Researcher: The target is the bacterial endoribonuclease YbeY: MVSTPVLRKKTEQILNALGCNHHEISIVIMDDLQIKELNHSFRGIDRPTNVLSFPMQEGEFSDITPGLLGDVVISAQTAAREAQEAGITLDERMSQLLIHGILHLVGFDHETSKADADDMETKSCELLRLVEPNPDLAAF

The starting minibinder is: SNYYYFRIFLGRIKIIPKDDPDFSYPLKGYKKIDSYEEAAEANLEIMKEKDPDSPEYKRAQEILKKVREKLAQ

A model of the two together, with the target as the first chain:
């Protein structure tokens, strides 16, 4: 079961570490059927995924709500399977997915170059150590 | 991208748990729409139904006003 107070505290710690002390975000927890509908509608892929990010800091109207980062949407069902497969806890996997989703909202990208992917991985590890006691967790 | 998202503004950090009774996902959640004005209107209607005296509803009204002002330029 995913704890709302724990997710809120971790999200606050992550945003503060990113210099986003007054920014707003939504973290939405779904099952596989719910996130599959979003993955199909948004990306054209008719299957579940672990995390989707919906940034609001880009596009024609981004200046109307400048402090609004966007939404991170996580499938708790996919997160639980991935945690079991990796031999980590659900909370640990949720932290990995949360960080990955937030970094996309603030503009990190791992698909354009090796340097960008290395930067995102480095930041991911830094944030993961902030919110998880296990020093051996890999990023995303 | 020509897609806009419907959003609920409930504070700085909003956690929406699975099966939240106040959030009828996916029927009232995210959808593909062609304009930000339509997205802002949809958000306003949901906030009005939840609590028309809430700060969230007032903020939804301000957002729609700003969208319309930008479109009128």
């Amino acid at each position: 079961m995913v704890s709302t107070p724990v997710l809120r505290k971790k999200t606050e710690q992550i945003l503060n570490a990113l210099g986003c002390n007054h920014h707003e975000i939504s973290i939405v927890i779904m099952d596989d059927l719910q996130i599959k509908e979003l993955n199909h509608s948004f990306r054209g892929i008719d299957r579940p995924t672990n995390v989707l990010s919906f940034p609001m800091q880009e596009g024609e109207f981004s200046d109307i709500t400048p402090g609004l980062l966007g939404d991170v949407v996580i499938s708790a069902q996919t997160a639980a399977r991935e945690a079991q497969e990796a031999g980590i806890t659900l909370d640990e996997r949720m932290s990995q997915l949360l960080i990955h989703g937030i970094l996309h909202l603030v503009g990190f990208d791992h698909e354009t170059s090796k340097a960008d992917a290395d930067d995102m991985e480095t930041k991911s590890c830094e944030l993961l150590r902030l919110v998880e006691p296990n020093p051996d967790l890999a990023a995303f | 991208s020509n897609y806009y998202y419907f959003r609920i503004f409930l504070g700085r950090i909003k956690i929406i748990p699975k099966d939240d009774p106040d959030f009828s996902y996916p029927l009232k959640g995210y959808k593909k729409i062609d304009s930000y004005e339509e997205a802002a209107e949809a958000n306003l209607e949901i906030m009005k139904e939840k609590d028309p005296d809430s700060p969230e509803y007032k903020r939804a009204q301000e957002i729609l006003k700003k969208v319309r002002e930008k479109l009128a330029q």

Modeller: Every structure here is computed, and every verdict on binding is a prediction from a modelled interface rather than a measurement.

Researcher: The first trial makes G11->Y, K14->S and K66->W in the binder. Loop residue G11 grazes target E24, strand residue K14 pairs its backbone with target I25 and I27 and rests on S26, and helical K66 contacts target I64. What happens?

Modeller: The variant is far less likely to bind, by the model, and has no reliable placement. Tyrosine may restrict a turn that needs glycine's flexibility, but no change is tested alone. The start remains the working design.

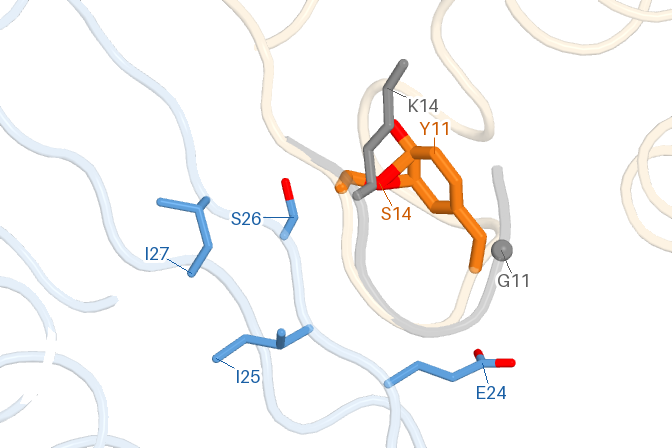
K14->S and G11->Y near target E24, I25, S26 and I27, with old side chains gray, new ones orange and target residues blue. The close-ups each come from a single predicted structure, whose polar contacts are dashed; the discussion ignores those that don't recur across predictions.

Researcher: What about I13->V and K18->Q? On the strand, I13 touches target R8, T11, E12, L15 and I25. Just beyond it, K18 has a backbone bond to target I29 and touches D31.

Modeller: Predicted stability is about the same, so neither is kept. Valine retains target R8, T11 and I25, while glutamine preserves the backbone bond and reaches M30. Binder R12 loses its salt bridge to target E12, apparently at little net cost.

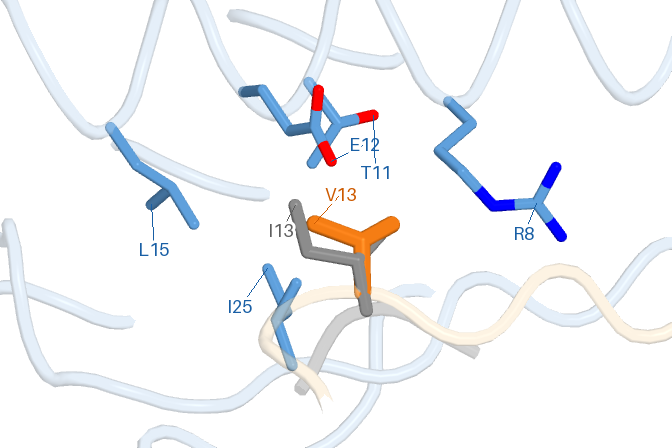
I13->V beside target R8, T11, E12, L15 and I25.

Researcher: And F9->H, I15->W and K18->A? Loop residue F9 has no lasting contact, strand residue I15 nestles against target T4, L7, R8 and I27, and K18 meets I29 and D31.

Modeller: They are predicted to destabilize the complex severely and are dropped. No convincing pose emerges. Tryptophan may be too bulky between the target's helix and strand.

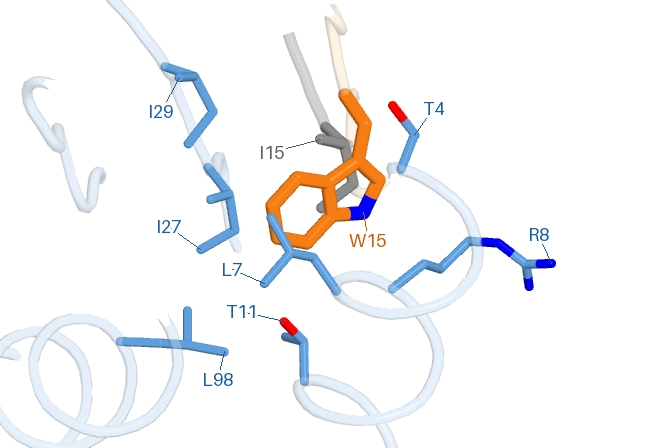
I15->W among target T4, L7, R8, T11, I27 and I29.

Researcher: Next come K14->R, in the paired strand, and Y36->F, where the second helix touches target M56 and F61.

Modeller: This is about as likely to bind, by the model, and the working design stands. Arginine keeps the backbone pairing and phenylalanine keeps target F61, so the hydroxyl seems dispensable here.

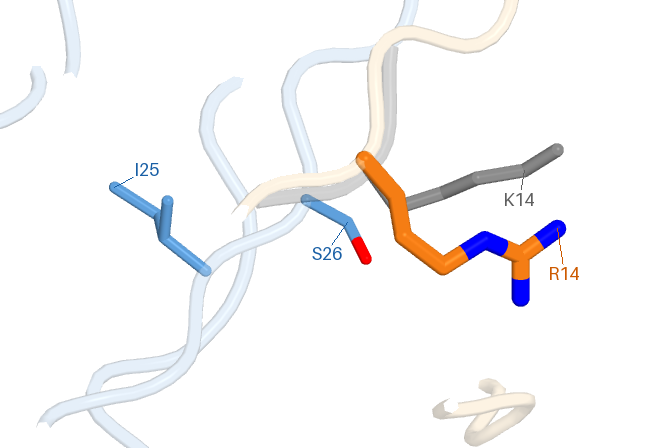
K14->R beside target I25 and S26.

Researcher: How about R12->Y, I15->M and Y25->R? Loop residue R12 bonds with target E12, N16, C20, N21 and I25. I15 sits by the target helix, and Y25, in the binder's first helix, touches target M30.

Modeller: The set is predicted to destabilize the complex and is discarded. Its placement is uncertain, though tyrosine probably cannot reproduce arginine's polar network.

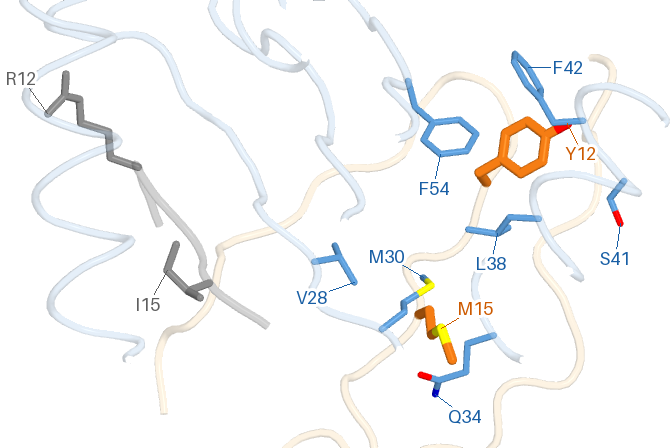
R12->Y and I15->M overlaid on the earlier pose, with target V28, M30, Q34, L38 and F42.

Researcher: Now F9->Y and I33->F. Both are loop positions without a consistent target contact.

Modeller: Together they make the design far more likely to bind, by the model, and it becomes the working design. Y9 rests on target I25 and hydrogen-bonds to its backbone. F33 stays out of contact, while binder F23 and L27 gain target M30. The new hydroxyl may help, but its share cannot be separated from that of F33.

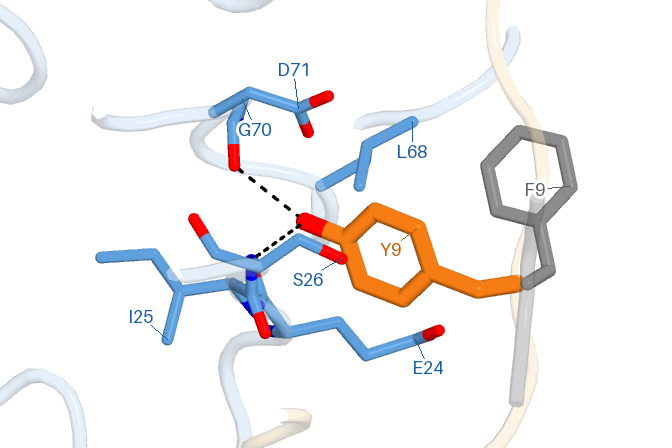
F9->Y near target E24, I25, S26 and L68.

Researcher: From there, what do R7->Q, Y9->E and L27->I do? Loop residue R7 now hydrogen-bonds to target S26, Y9 holds target I25, and helical L27 touches target M30.

Modeller: A large destabilization is predicted, with no dependable pose, so they are set aside. Removing a positive charge and adding a negative one may be unfavorable near target E24 and D71.

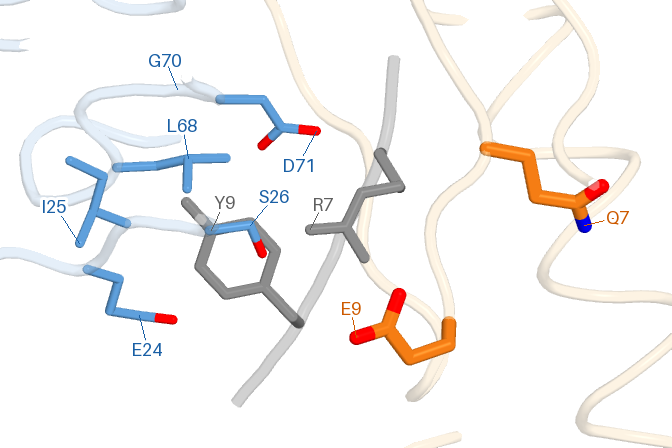
Y9->E and R7->Q overlaid on the earlier pose, near target E24, S26 and D71.

Researcher: Take Y9->M with K14->I. Both old residues bond to the backbone of the target strand.

Modeller: The result is much less likely to bind, by the model, and is not kept. There is no trustworthy structure to inspect, but methionine lacks tyrosine's ring and hydroxyl, and isoleucine removes a charge.

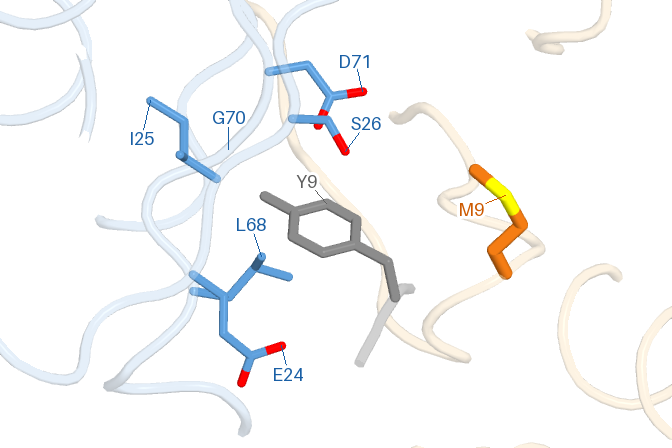
Y9->M overlaid on the earlier pose, near target E24, I25 and S26.

Researcher: And Y9->Q with L27->W, replacing the contacts to target I25 and M30?

Modeller: These are predicted to destabilize the complex, so the working design holds. Q9 keeps the I25 bond and adds one to target S26. W27 touches target Q34, which binder F23 loses. Perhaps tryptophan crowds that patch, or hydrogen bonds cannot substitute for the ring at position 9.

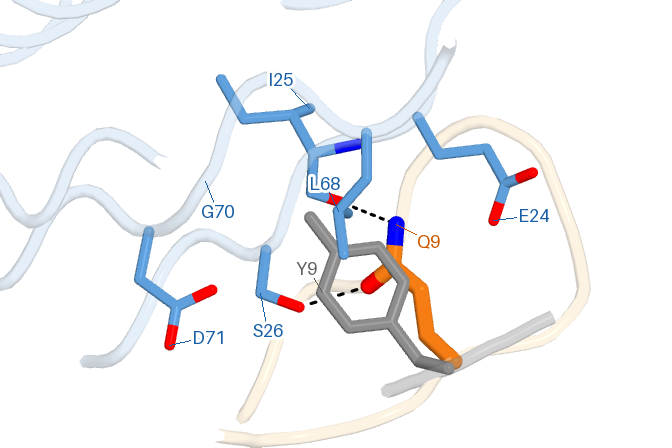
Y9->Q near target E24, I25, S26 and L68.

Researcher: What of I16->M and K66->D? I16 pairs with the backbone of target I27 and I29 and touches V28, while K66 lies against target I64.

Modeller: The variant is less likely to bind, by the model, and is dropped. Those contacts all survive, so they don't explain it. Methionine favors strands less than isoleucine does, and aspartate may be repelled by target D63.

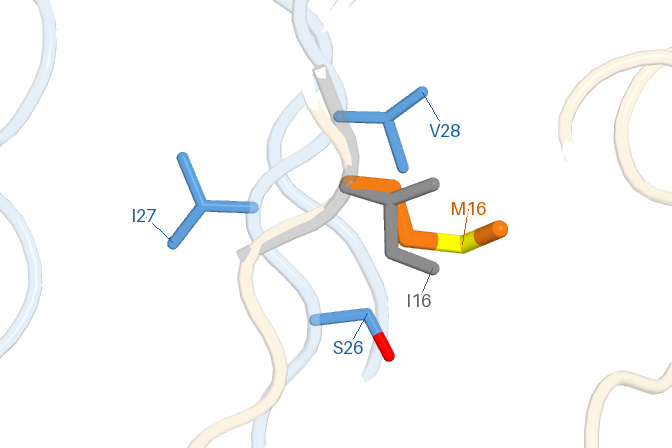
I16->M beside target S26, I27 and V28.

Researcher: Then R7->S and F23->L. R7 bonds to target S26, and F23, in the first helix, covers target V28, M30 and Q34.

Modeller: The pair is predicted to destabilize the complex greatly and is left behind. No pose is convincing. Both side chains shrink, plausibly sacrificing polar reach and hydrophobic coverage.

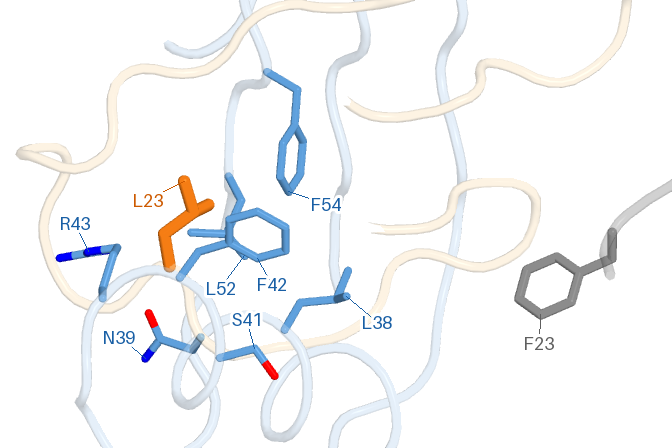
F23->L overlaid on the earlier pose, with target L38, S41, F42 and F54.

Researcher: How do I13->V, K18->N and L27->M fare? I13 lies between the target's helix and strand, K18 now forms a salt bridge with target D31, and L27 touches target M30.

Modeller: They are predicted to stabilize the complex and all enter the working design. V13 retains target R8, T11 and I25, and M27 retains M30. N18 keeps its backbone bond, touches target M30 and trades the salt bridge for a hydrogen bond to Q34. Valine appeared in a neutral trial earlier, which tentatively points to the other changes.

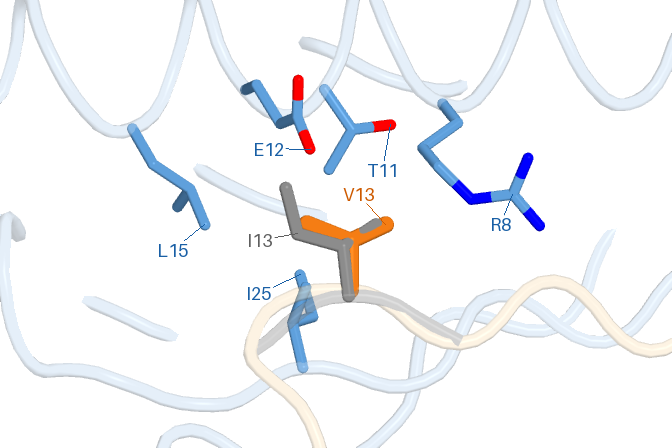
I13->V against target R8, T11, E12, L15 and I25.

Researcher: Next are I8->F, Y36->F and I63->V. Loop residue I8 has no regular partner, Y36 touches target F61, and I63, in the third helix, touches target T65.

Modeller: This is far less likely to bind, by the model, and nothing carries forward. F36 adds target M56, but F8 only brushes S26, V63 hardly reaches T65, and binder R7 loses its S26 bond. The new ring may disturb the neighboring arginine.

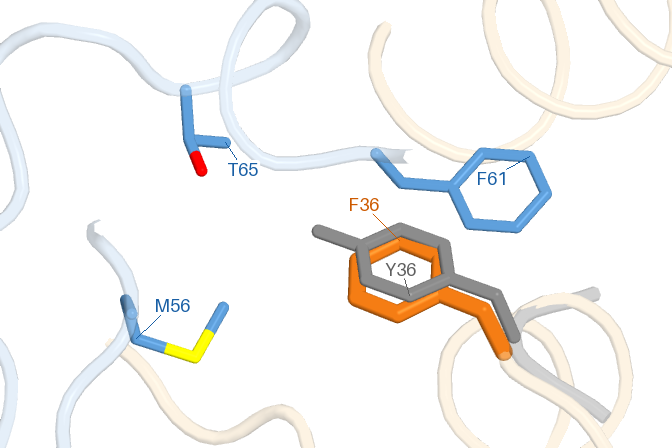
Y36->F near target M56, F61 and T65.

Researcher: What about R7->Y and I15->M? R7 now engages both target S26 and D71, and I15 touches target T4, L7, R8 and I27.

Modeller: They are predicted to destabilize the complex and are not adopted. M15 keeps the same neighbors, whereas Y7 merely skims target L68 and D71. Losing arginine's hydrogen bond and salt bridge is a likely cost.

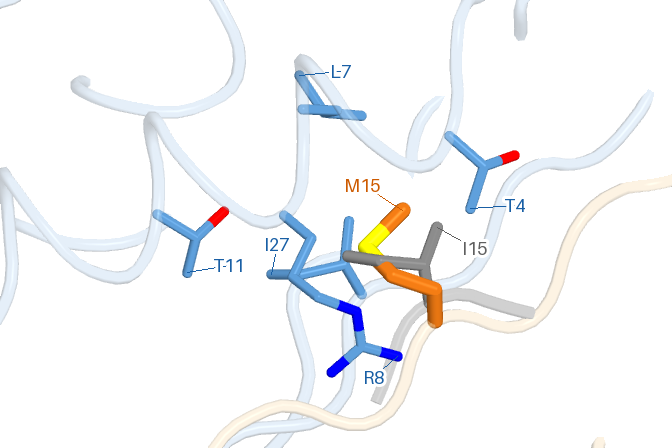
I15->M among target T4, L7, R8, T11 and I27.

Researcher: And R7->N with Y36->H, where the old residues meet target S26, D71 and F61?

Modeller: A steep loss of stability is predicted, with no settled pose, so the working design stays. Asparagine is short and uncharged, and histidine is probably a poorer partner for the hydrophobic F61.

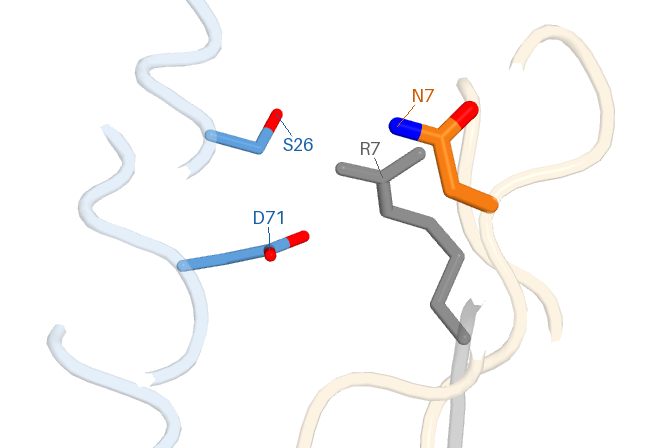
R7->N overlaid on the earlier pose, beside target S26 and D71.

Researcher: Consider Y9->R, K14->H and K70->L. Y9 now only grazes target E24 and S26, and K14 maintains the strand pairing. Helical K70 bonds to the backbone of target E60, touches F61 and forms a salt bridge with D63.

Modeller: The design becomes much less likely to bind, by the model, and these are dropped. R9 bonds to target S26 and H14 stays paired, but L70 makes only nonpolar contacts, with F61 and I64. The binder shifts, and R7 and N18 lose their side-chain bonds. That acidic loop plausibly prefers lysine.

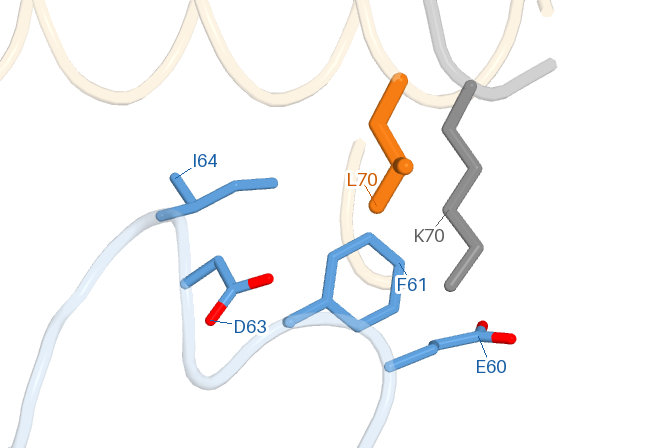
K70->L near target E60, F61, D63 and I64.

Researcher: What follows from I15->L and Y36->F, at the contacts with the target's first helix and F61?

Modeller: They are predicted to destabilize the complex sharply and are discarded. F36 gains target M56, but L15 loses target R8 and binder N18 loses Q34. Since Y36->F was tolerated earlier, I suspect leucine's different branching.

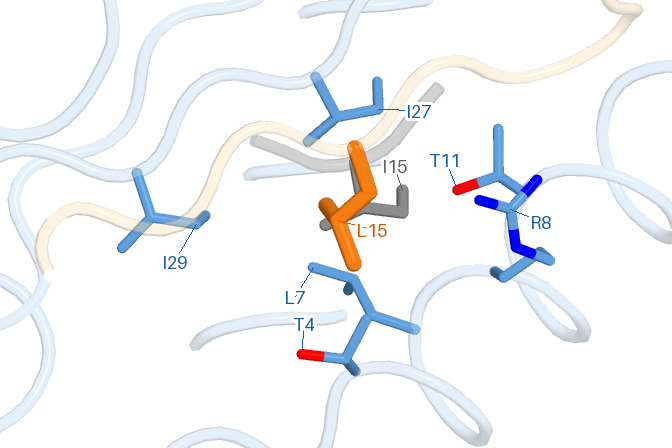
I15->L among target T4, L7, R8, I27 and I29.

Researcher: Now K14->R and K31->I. K14 pairs with target I25 and I27, and loop residue K31 is on the fringe of target F42.

Modeller: By the model, this is far less likely to bind, so neither stays. Local contacts hardly change, yet binder R7 loses target S26 and N18 loses Q34. K14->R was tolerated before, so isoleucine or the altered background may be responsible, but the contacts don't show how.

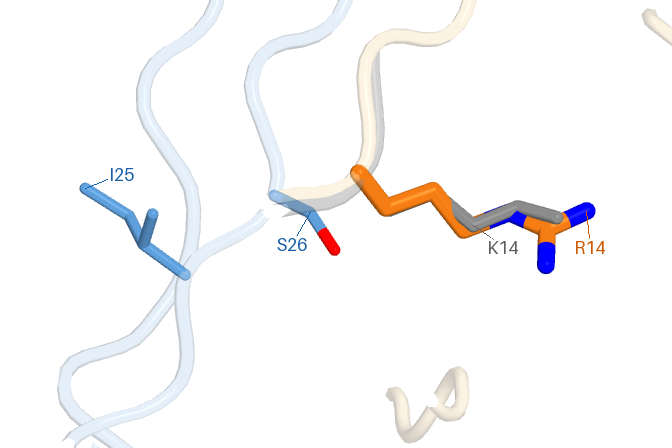
K14->R next to target I25 and S26.

Researcher: And K14->Q with L71->F? K14 is in the paired strand, and L71, in the third helix, rests on target F61.

Modeller: A large destabilization is predicted, and the working design is unchanged. Q14 stays paired, but F71 touches target E60 instead of F61. Binder K70 also loses F61, and R7 loses S26. The larger ring may fit this loop poorly.

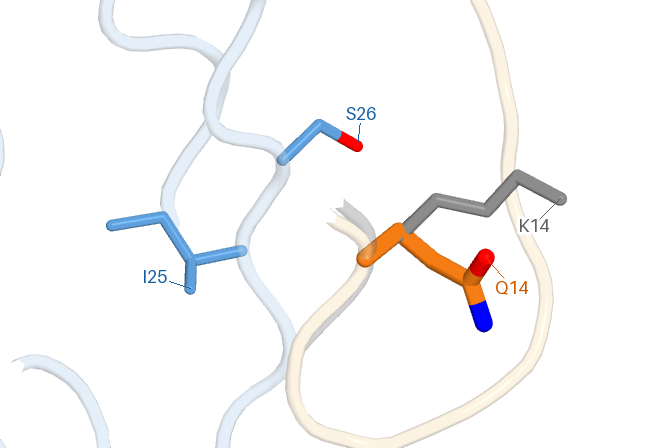
K14->Q beside target I25 and S26.

Researcher: Which design is best overall?

Modeller: The one carrying F9->Y, I13->V, K18->N, L27->M and I33->F. It has a confident modelled interface and is predicted to be far more likely to bind than the start: SNYYYFRIYLGRVKIIPNDDPDFSYPMKGYKKFDSYEEAAEANLEIMKEKDPDSPEYKRAQEILKKVREKLAQ

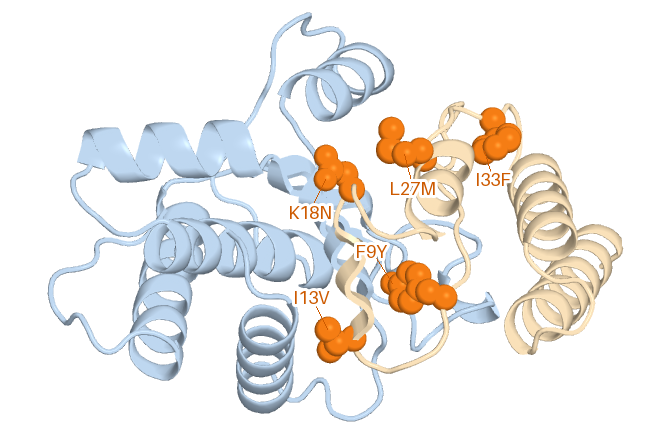
The final complex, with the target pale blue, the binder pale orange and changed side chains as orange spheres.

Researcher: What does this target want from a binder?

Modeller: The predictions favor a strand paired with target I25, I27 and I29, with branched hydrophobic side chains at binder positions 13, 15 and 16, particularly isoleucine at 15. They favor arginine at 7 for target S26 and D71, arginine at 12 for N16 and C20, tyrosine at 9, and asparagine at 18 for Q34.

Binder F23 and M27 cover target M30, while Y30, never varied, bonds to target D71 and lies against L38, F42 and F54. Binder Y36 and L71 meet target F61, and K70 supplies a positive charge for D63.

The predictions argue against replacing R7, reshaping I15, removing the charge at K70 or enlarging L71. Every trial combines changes, so these preferences for single positions remain inferences.